Biochemist: An arginine on a helix stands out in this site on dihydrofolate reductase from Micrococcaceae. How does our nanobody meet it?

Target sequence: MSPTHRSGTEQRMVGAIWAQTTDGVIGDAGTMPWQVPEDLAHFKRITEGHPVIMGRRTWESFPEKFRPLPGRTNIVLTSDAPAHDRLRAAGAQPASSLEQALELAERAAGSEEIWIIGGGKVYAETLHLIDTAIITVLDLNLDGDTRAPELGAQFTCSLSDPAEGWHTSKTNTGYRFESWQRTKDLTK

Starting nanobody: QGQLVESGGGLVQPGGSLRLSCADAGSTYGFDALAWYRQAPGKERELVARIIIPALIRYADFVKGRFTISRDNAKSTLYLQMNSLKPEDTAMYYCARDQFTPDDKVIYWGQGTRVTVSA

Structure prediction before any mutation:
């Protein structure tokens, strides 16, 4: 077997990151009914310097002055070919398929980590690819039409911060950070 | 606790290896980022490596695969394995811990451990 263009020491991680209520509602579609600045800081620290992959609704949910997300290659999944020129003009890299999005992410600066950042359909379609889910759980109970994917038995929670209970945001919302890791070869 | 104690520094020849340790007794590691920094004489302190969780590790470009950061949550200990050491790696090495908060500042610094790489 010939050596690959990535040396034997190179490792690449695909992760997903989102915030959800305790019953699994995620914020997308242009509104986030909660204000948790600690989660925004967390999101930035996790993703900054690395490519991010999102659907068009998630892209459009950011105020125009804040997109593209700074310090990150912004890759936007859409099959709408007319939208591609507008996305490029706005500083994004359009992709018509998940395969294309991953190819773009692998060539981007910081590609040792690739982050899926929403929305709900994109999380669901990429679940089979992710190694790690970084989840903020908000101590809120809201009705919503978009829910986080179910991770299933192939993932285990490797970290909860705090270990039990909740942090309290400056805005008085309870929150906790969780790391979920794919456990390979579960069925052996 | 807010006490970080580094150890493992010393004098080593070029091409050699050292393993630095940072004990943070009594601490529980969450998403607080743990890092190694270094400061060569006359230079500013610079990031060497940062770990948030084992899946989220970031290295400075000058590391070039020579160093490996790791943490042992059960022992509350941060490590830096340094291989293929070069004279330019000579510096005081510091362990650091910061929080995921809007302020996002280094909260604790260790006192440092000296690494000298010379023939």
């Amino acid at each position: 077997m010939s050596p690959t263009h990535r040396s034997g020491t190179e490792q690449r991680m695909v992760g997903a990151i989102w915030a959800q209520t305790t019953d699994g509602v995620i914020g997308d579609a242009g509104t986030m009914p909660w204000q948790v600045p600690e989660d925004l800081a967390h999101f930035k620290r996790i993703t900054e310097g690395h490519p991010v992959i999102m659907g068009r609704r998630t892209w459009e949910s950011f105020p125009e002055k804040f997109r593209p997300l700074p310090g990150r290659t912004n890759i936007v999944l859409t099959s709408d070919a007319p939208a591609h020129d507008r996305l490029r003009a706005a500083g994004a890299q359009p992709a018509s398929s998940l395969e294309q999005a991953l190819e773009l992410a692998e060539r981007a600066a910081g590609s040792e980590e690739i982050w899926i950042i929403g929305g709900g359909k994109v999380y669901a379609e990429t679940l089979h690819l992710i190694d790690t889910a970084i989840i903020t759980v908000l101590d809120l109970n809201l009705d919503g039409d978009t829910r986080a994917p179910e991770l299933g038995a192939q993932f285990t929670c490797s970290l909860s911060d705090p270990a039990e209970g909740w942090h309290t945001s400056k805005t008085n919302t309870g929150y906790r950070f969780e790391s979920w890791q794919r456990t390979k070869d579960l069925t052996k | 606790q807010g006490q970080l104690v580094e150890s493992g520094g010393g004098l080593v020849q070029p091409g050699g290896s050292l393993r630095l340790s940072c004990a943070d007794a009594g601490s529980t590691y969450g998403f607080d980022a743990l890092a190694w920094y270094r400061q060569a004489p006359g230079k500013e302190r610079e990031l060497v490596a940062r770990i948030i969780i084992p899946a989220l590790i970031r290295y400075a470009d000058f590391v070039k695969g020579r160093f490996t950061i790791s943490r042992d949550n059960a022992k509350s200990t941060l490590y830096l394995q340094m291989n293929s050491l070069k004279p330019e790696d000579t510096a005081m090495y510091y362990c650091a811990r910061d929080q995921f908060t809007p302020d996002d500042k280094v909260i604790y610094w260790g006192q440092g451990t000296r690494v000298t790489v010379s023939a």

Structural biologist: Every structure and outcome here is computed, and none is measured. Numbering runs sequentially along each chain, not by an antibody scheme. That arginine, target Arg45, forms a salt bridge with binder Asp98 and touches binder Phe100. Nearby, binder Phe31 lies against the target's strands.

Biochemist: The first round is D98W, in CDR3. What comes of replacing the aspartate that pairs with target Arg45?

Structural biologist: It is computed to be strongly unfavorable, with no reliable placement on the target. Lost charge pairing may contribute, or tryptophan may simply be too large. The start remains the template, our best design so far.

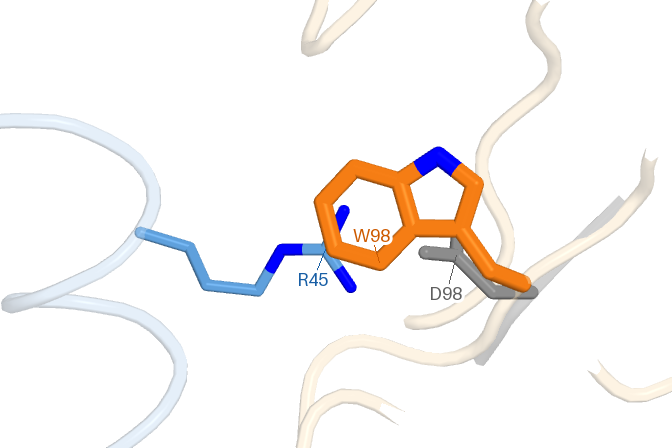
D98W is overlaid on the earlier pose near target Arg45, with the old side chain gray, the new one orange and the target blue. In every panel, a dashed line is a polar contact in that particular model; the text follows the consensus of the predictions, so the two can differ.

Biochemist: What about Y29F, in CDR1?

Structural biologist: Binder Tyr29 has no lasting target contact. The edit is computed to be favorable and enters the template. Phe29 has no stable partner either, but binder Leu56 gains target Glu113, while binder Arg58 loses its bonds to Glu113 and the backbone of target Arg45 and Ile46. These contacts don't explain the gain.

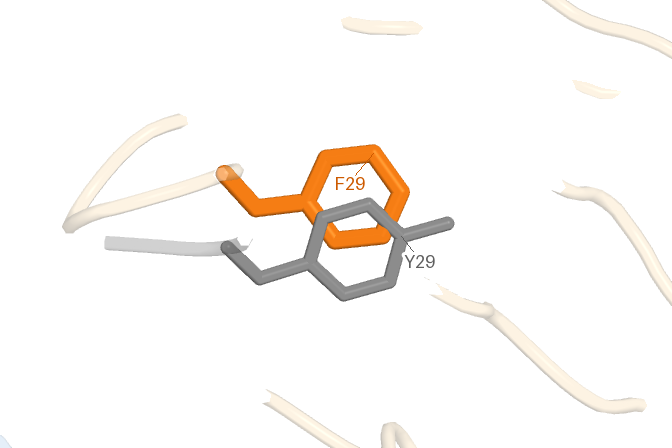
Y29F is shown with no target residue close enough to draw.

Biochemist: And F31H with Q99F?

Structural biologist: Binder Phe31, in CDR1, nestles among target His42, Ile134, Leu159, Asp161, Phe177, Glu178 and Ser179, with backbone hydrogen bonds to Arg45 and Asp161. Binder Gln99, in CDR3, has no regular partner. The pair is computed to be very unfavorable, leaving no dependable pose. Histidine may be too polar for that partly hydrophobic patch, though neither edit is isolated.

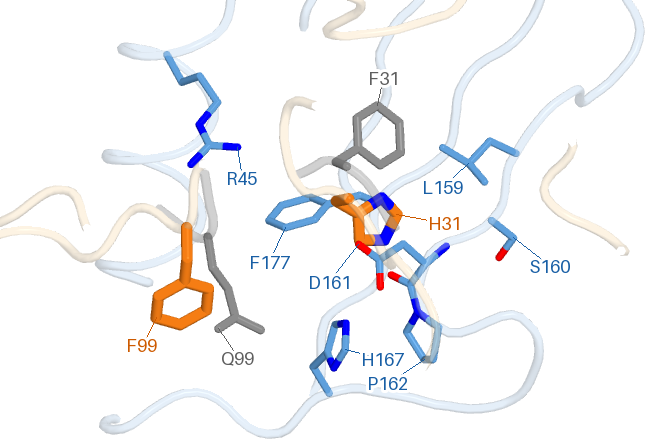
F31H and Q99F are overlaid on the earlier pose near target Arg45, Leu159, Asp161 and Phe177.

Biochemist: How does F100Y fare alone?

Structural biologist: Binder Phe100, in CDR3, rests on target Ala41 and Arg45. The edit is computed to be about neutral, so the template stays. Tyr100 touches target Lys44, Arg45 and Glu48, and binder Arg58 gains a salt bridge to target Glu112. Either ring seems to suit this helix face.

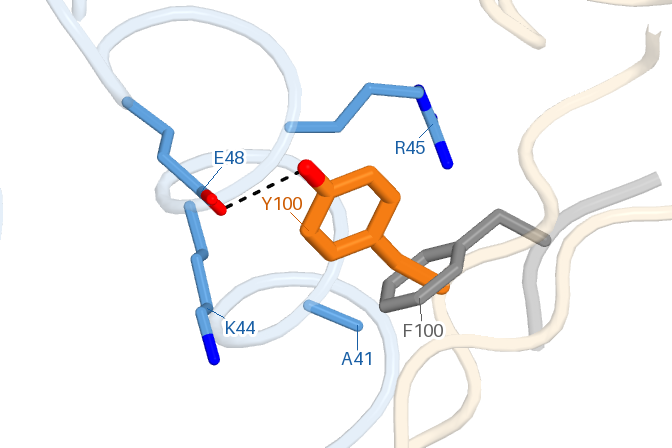
F100Y is shown with target Ala41, Lys44, Arg45 and Glu48.

Biochemist: Suppose F100Y comes with F31Q and I52Y.

Structural biologist: Binder Phe100 lies on the helix, Phe31 on the strand patch, and Ile52, in CDR2, on target Arg45 and Ile46. This round is computed to be strongly unfavorable, and no trustworthy pose emerges. Since F100Y alone is tolerated, I suspect the polar glutamine, the bulkier Tyr52, or both.

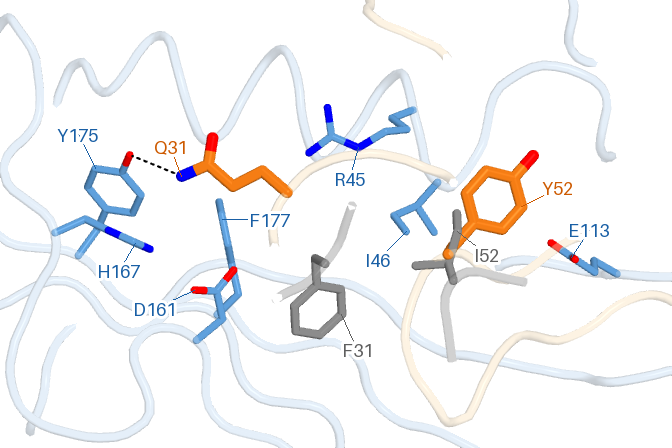
F31Q and I52Y appear with target Arg45, Ile46, Asp161 and Phe177.

Biochemist: What happens with F31T and F100D?

Structural biologist: These replace the rings on the strand patch and on target Ala41 and Arg45. The computed result is heavily unfavorable, without a convincing pose. Aspartate could in principle pair with arginine, but giving up both aromatic surfaces probably costs more.

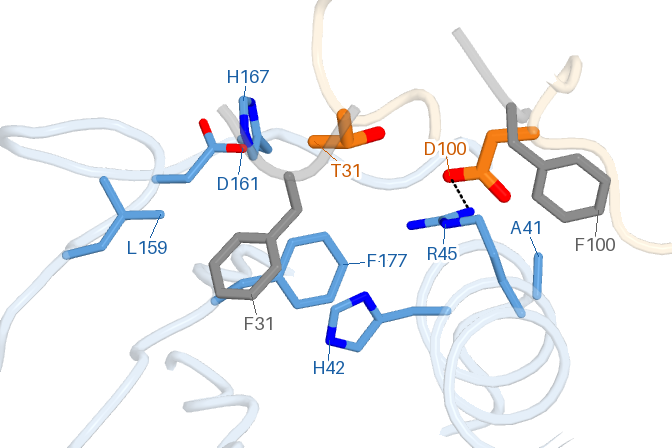
F31T and F100D appear with target Ala41, Arg45, Leu159 and Phe177.

Biochemist: And Q99D, F100Y and V106T, all in CDR3?

Structural biologist: Of the old residues, only Phe100 consistently touches the target, at Ala41 and Arg45. The combination is computed to be strongly favorable and becomes the template. Tyr100 lies along target Ala41, Lys44 and Arg45 and hydrogen-bonds to Glu48, while Asp99 and Thr106 have no stable partners. Binder Leu56 gains target Met13, but binder Pro102 and Asp103 let go of target Glu38 and Lys170, respectively. As F100Y alone is neutral, its companions appear to matter, perhaps by adjusting the loop.

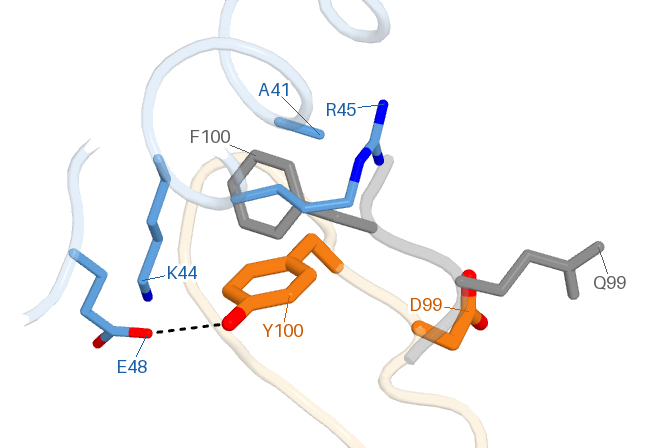
F100Y and Q99D appear with target Ala41, Lys44, Arg45 and Glu48, the old binder overlaid on the new pose.

Biochemist: What of F31Y, R58N and P102Q?

Structural biologist: Binder Phe31 occupies its patch, Arg58 in CDR2 leans on target Glu112, and Pro102 in CDR3 meets target Pro37. Together the edits are computed to be very unfavorable, and the nanobody cannot be placed reliably. Burying an extra hydroxyl at position 31 could be costly, but the other edits may share the blame.

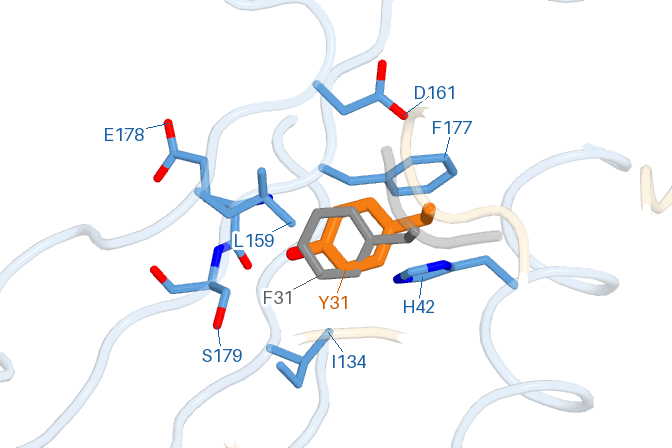
F31Y is shown among target His42, Ile134, Leu159 and Phe177.

Biochemist: How about Y59S with D98Y?

Structural biologist: Neither binder Tyr59, in CDR2, nor Asp98 holds a target contact in this template. The pair is computed to be favorable, and both edits carry forward. The new residues also lack steady partners, while binder Phe31 loses target Ile134 and binder Arg50 loses a hydrogen bond to target Arg45's backbone. That leaves the gain unexplained, though position 98 evidently can do without an acid here.

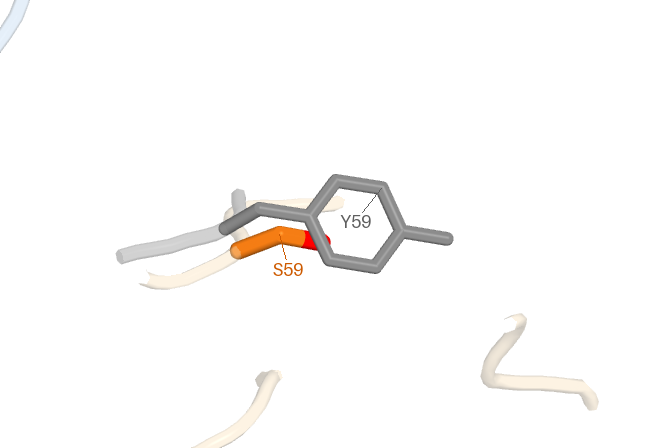
Y59S is shown with no target residue within drawing range.

Biochemist: Take F31T, R58D and P102F.

Structural biologist: Binder Phe31 covers the strands, Arg58 now bonds to target His50 and Glu112, and Pro102 touches target Pro37 and Leu40. This set is computed to be strongly unfavorable. The pose shifts: Thr31 keeps only target Phe177, Asp58 sits near target Glu113, and Phe102 reaches a hydrophobic cluster including target Phe43 and Phe62. Binder Tyr100 loses its bond to target Glu48. Lost packing and charge repulsion plausibly outweigh the new contacts.

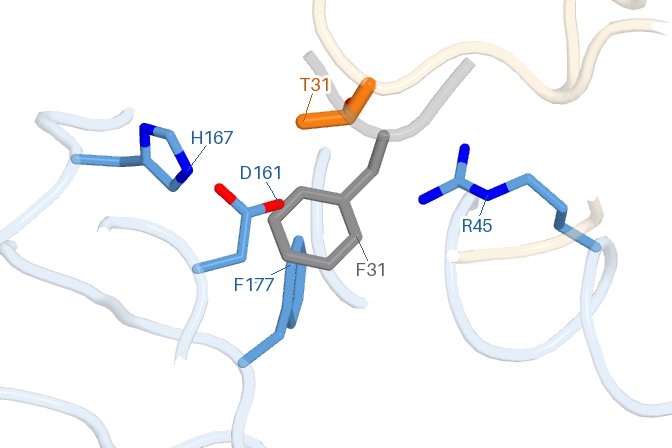
F31T appears with target Arg45, Asp161, His167 and Phe177, the old binder overlaid on the new pose.

Biochemist: What do A33V, Y98F and K105E do?

Structural biologist: Binder Ala33, in CDR1, touches target Arg45, Tyr98 has no fixed partner, and Lys105, in CDR3, forms a salt bridge with target Glu48. The round is computed to be highly unfavorable. Val33 still meets Arg45, but neither Phe98 nor Glu105 engages the target. Binder Ile52 loses Arg45, and binder Tyr100 loses target Lys44 and Glu48. Reversing the charge beside Glu48 is a likely cause, though not isolated.

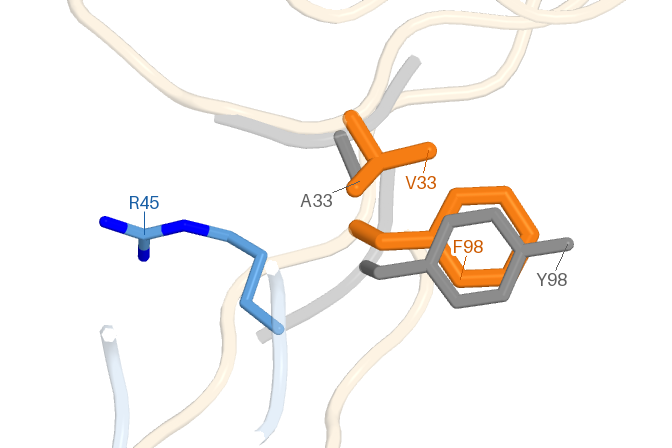
A33V and Y98F are shown with target Arg45.

Biochemist: And K105E alongside F31W and Y100A?

Structural biologist: Binder Lys105 and Tyr100 both bond to target Glu48, and Phe31 sits on the strands. The outcome is computed to be very unfavorable, with no credible pose. Tryptophan may overfill the patch, alanine cannot cover the helix, and glutamate may repel Glu48.

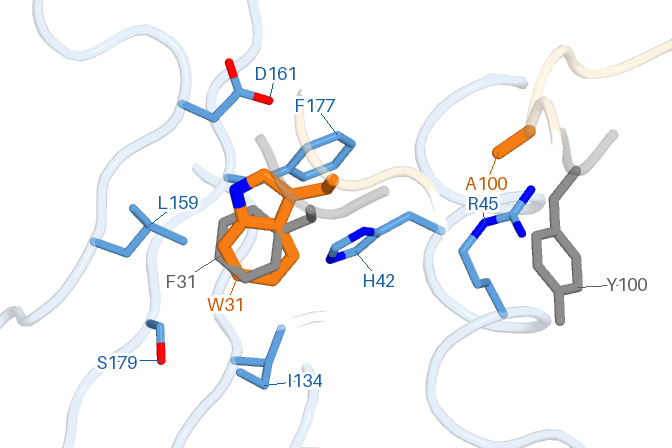
F31W and Y100A appear with target His42, Arg45, Leu159 and Phe177.

Biochemist: In CDR2, what about I52H and I53M?

Structural biologist: Binder Ile52 rests against target Arg45 and Ile46, while Ile53 only grazes the strands around target Ile134 and Ser179. These edits are computed to be strongly unfavorable. His52 keeps just Ile46, and Met53 reaches target Ile46, Trp115 and Ile134. Binder Pro54 gains target Leu159, but binder Phe31 loses its backbone bond to target Asp161. The added packing may come at the expense of the neighboring fit.

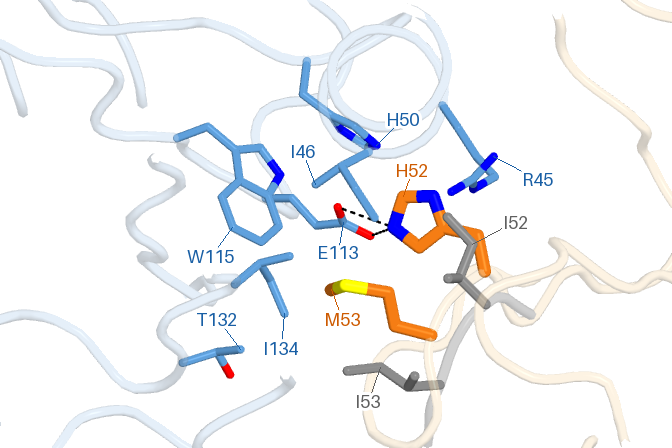
I52H and I53M appear with target Arg45, Ile46, Trp115 and Ile134.

Biochemist: How do R58G and T101E compare with the template?

Structural biologist: Binder Arg58 hydrogen-bonds to target His50 and pairs with Glu112, while Thr101, in CDR3, brushes target Ala41 and Lys44. The pair is computed to be unfavorable by a wide margin. Gly58 holds nothing, Glu101 still only brushes the helix, and binder Tyr100 loses its bond to target Glu48, although binder Phe31 regains target Ile134. The missing polar links probably matter.

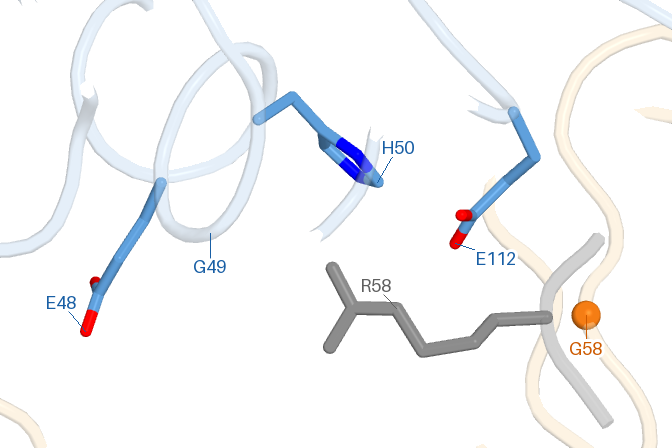
R58G is shown with target Glu48, Gly49, His50 and Glu112.

Biochemist: And A33V, I53N and T106I?

Structural biologist: Binder Ala33 meets target Arg45, Ile53 skims the strands, and Thr106 has no steady partner. The computed effect is strongly unfavorable. Val33 keeps Arg45, Asn53 hydrogen-bonds to target Ser179, and Ile106 stays unengaged. Despite gains elsewhere, including a salt bridge from binder Arg50 to target Glu113, binder Ile52 loses Arg45 and Tyr100 its bond to target Glu48. Both A33V rounds share those losses, hinting that valine crowds the site.

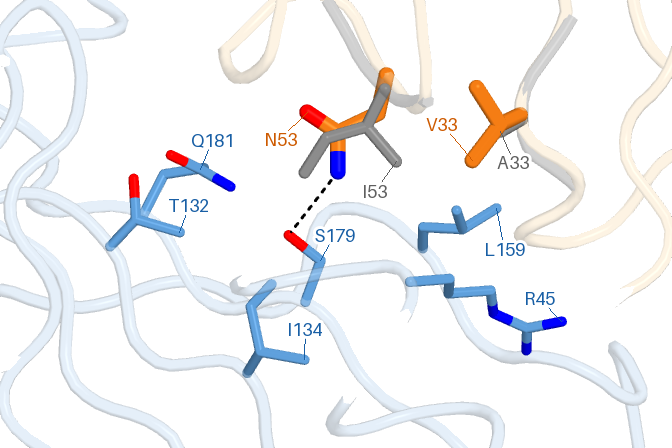
I53N and A33V appear with target Arg45, Ile134, Leu159 and Ser179.

Biochemist: Which design comes out best overall?

Structural biologist: The template carrying Y29F, Y59S, D98Y, Q99D, F100Y and V106T. It is computed to be far more favorable than the start, with a confidently predicted interface.

Its sequence: QGQLVESGGGLVQPGGSLRLSCADAGSTFGFDALAWYRQAPGKERELVARIIIPALIRSADFVKGRFTISRDNAKSTLYLQMNSLKPEDTAMYYCARYDYTPDDKTIYWGQGTRVTVSA

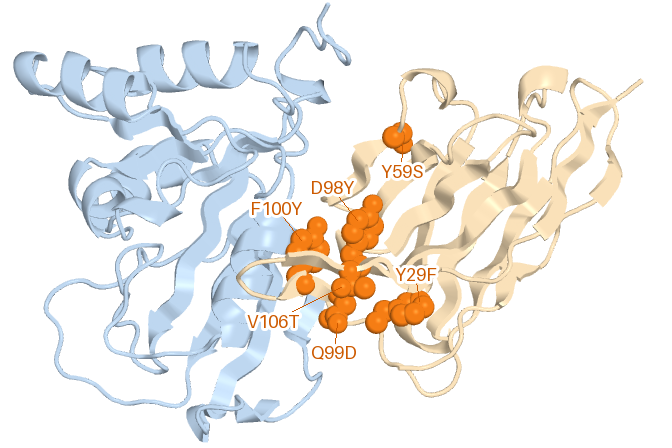
The final complex shows the target in pale blue and the binder in pale orange, with side chains that differ from the start as orange spheres.

Biochemist: So what does this target want from a binder?

Structural biologist: The predictions favor phenylalanine at binder position 31, against target His42, Leu159 and Phe177. Around target Arg45, they favor the binder's small Ala33, aliphatic Ile52 and an aromatic ring at 100. Binder Tyr100 and Lys105 both engage target Glu48, and binder Arg58 pairs with target Glu112. Binder Leu56 and Pro102 add nonpolar contact at target Trp115 and Pro37, respectively. Positions without steady contacts matter too, as Y29F shows.

They disfavor tryptophan at 98 and designs that replace Phe31, enlarge Ala33, exchange the isoleucines at 52 and 53, remove the ring at 100, or give up the positive charge at 58 or 105. Apart from D98W, those warnings come from combined edits, so each position's share is uncertain.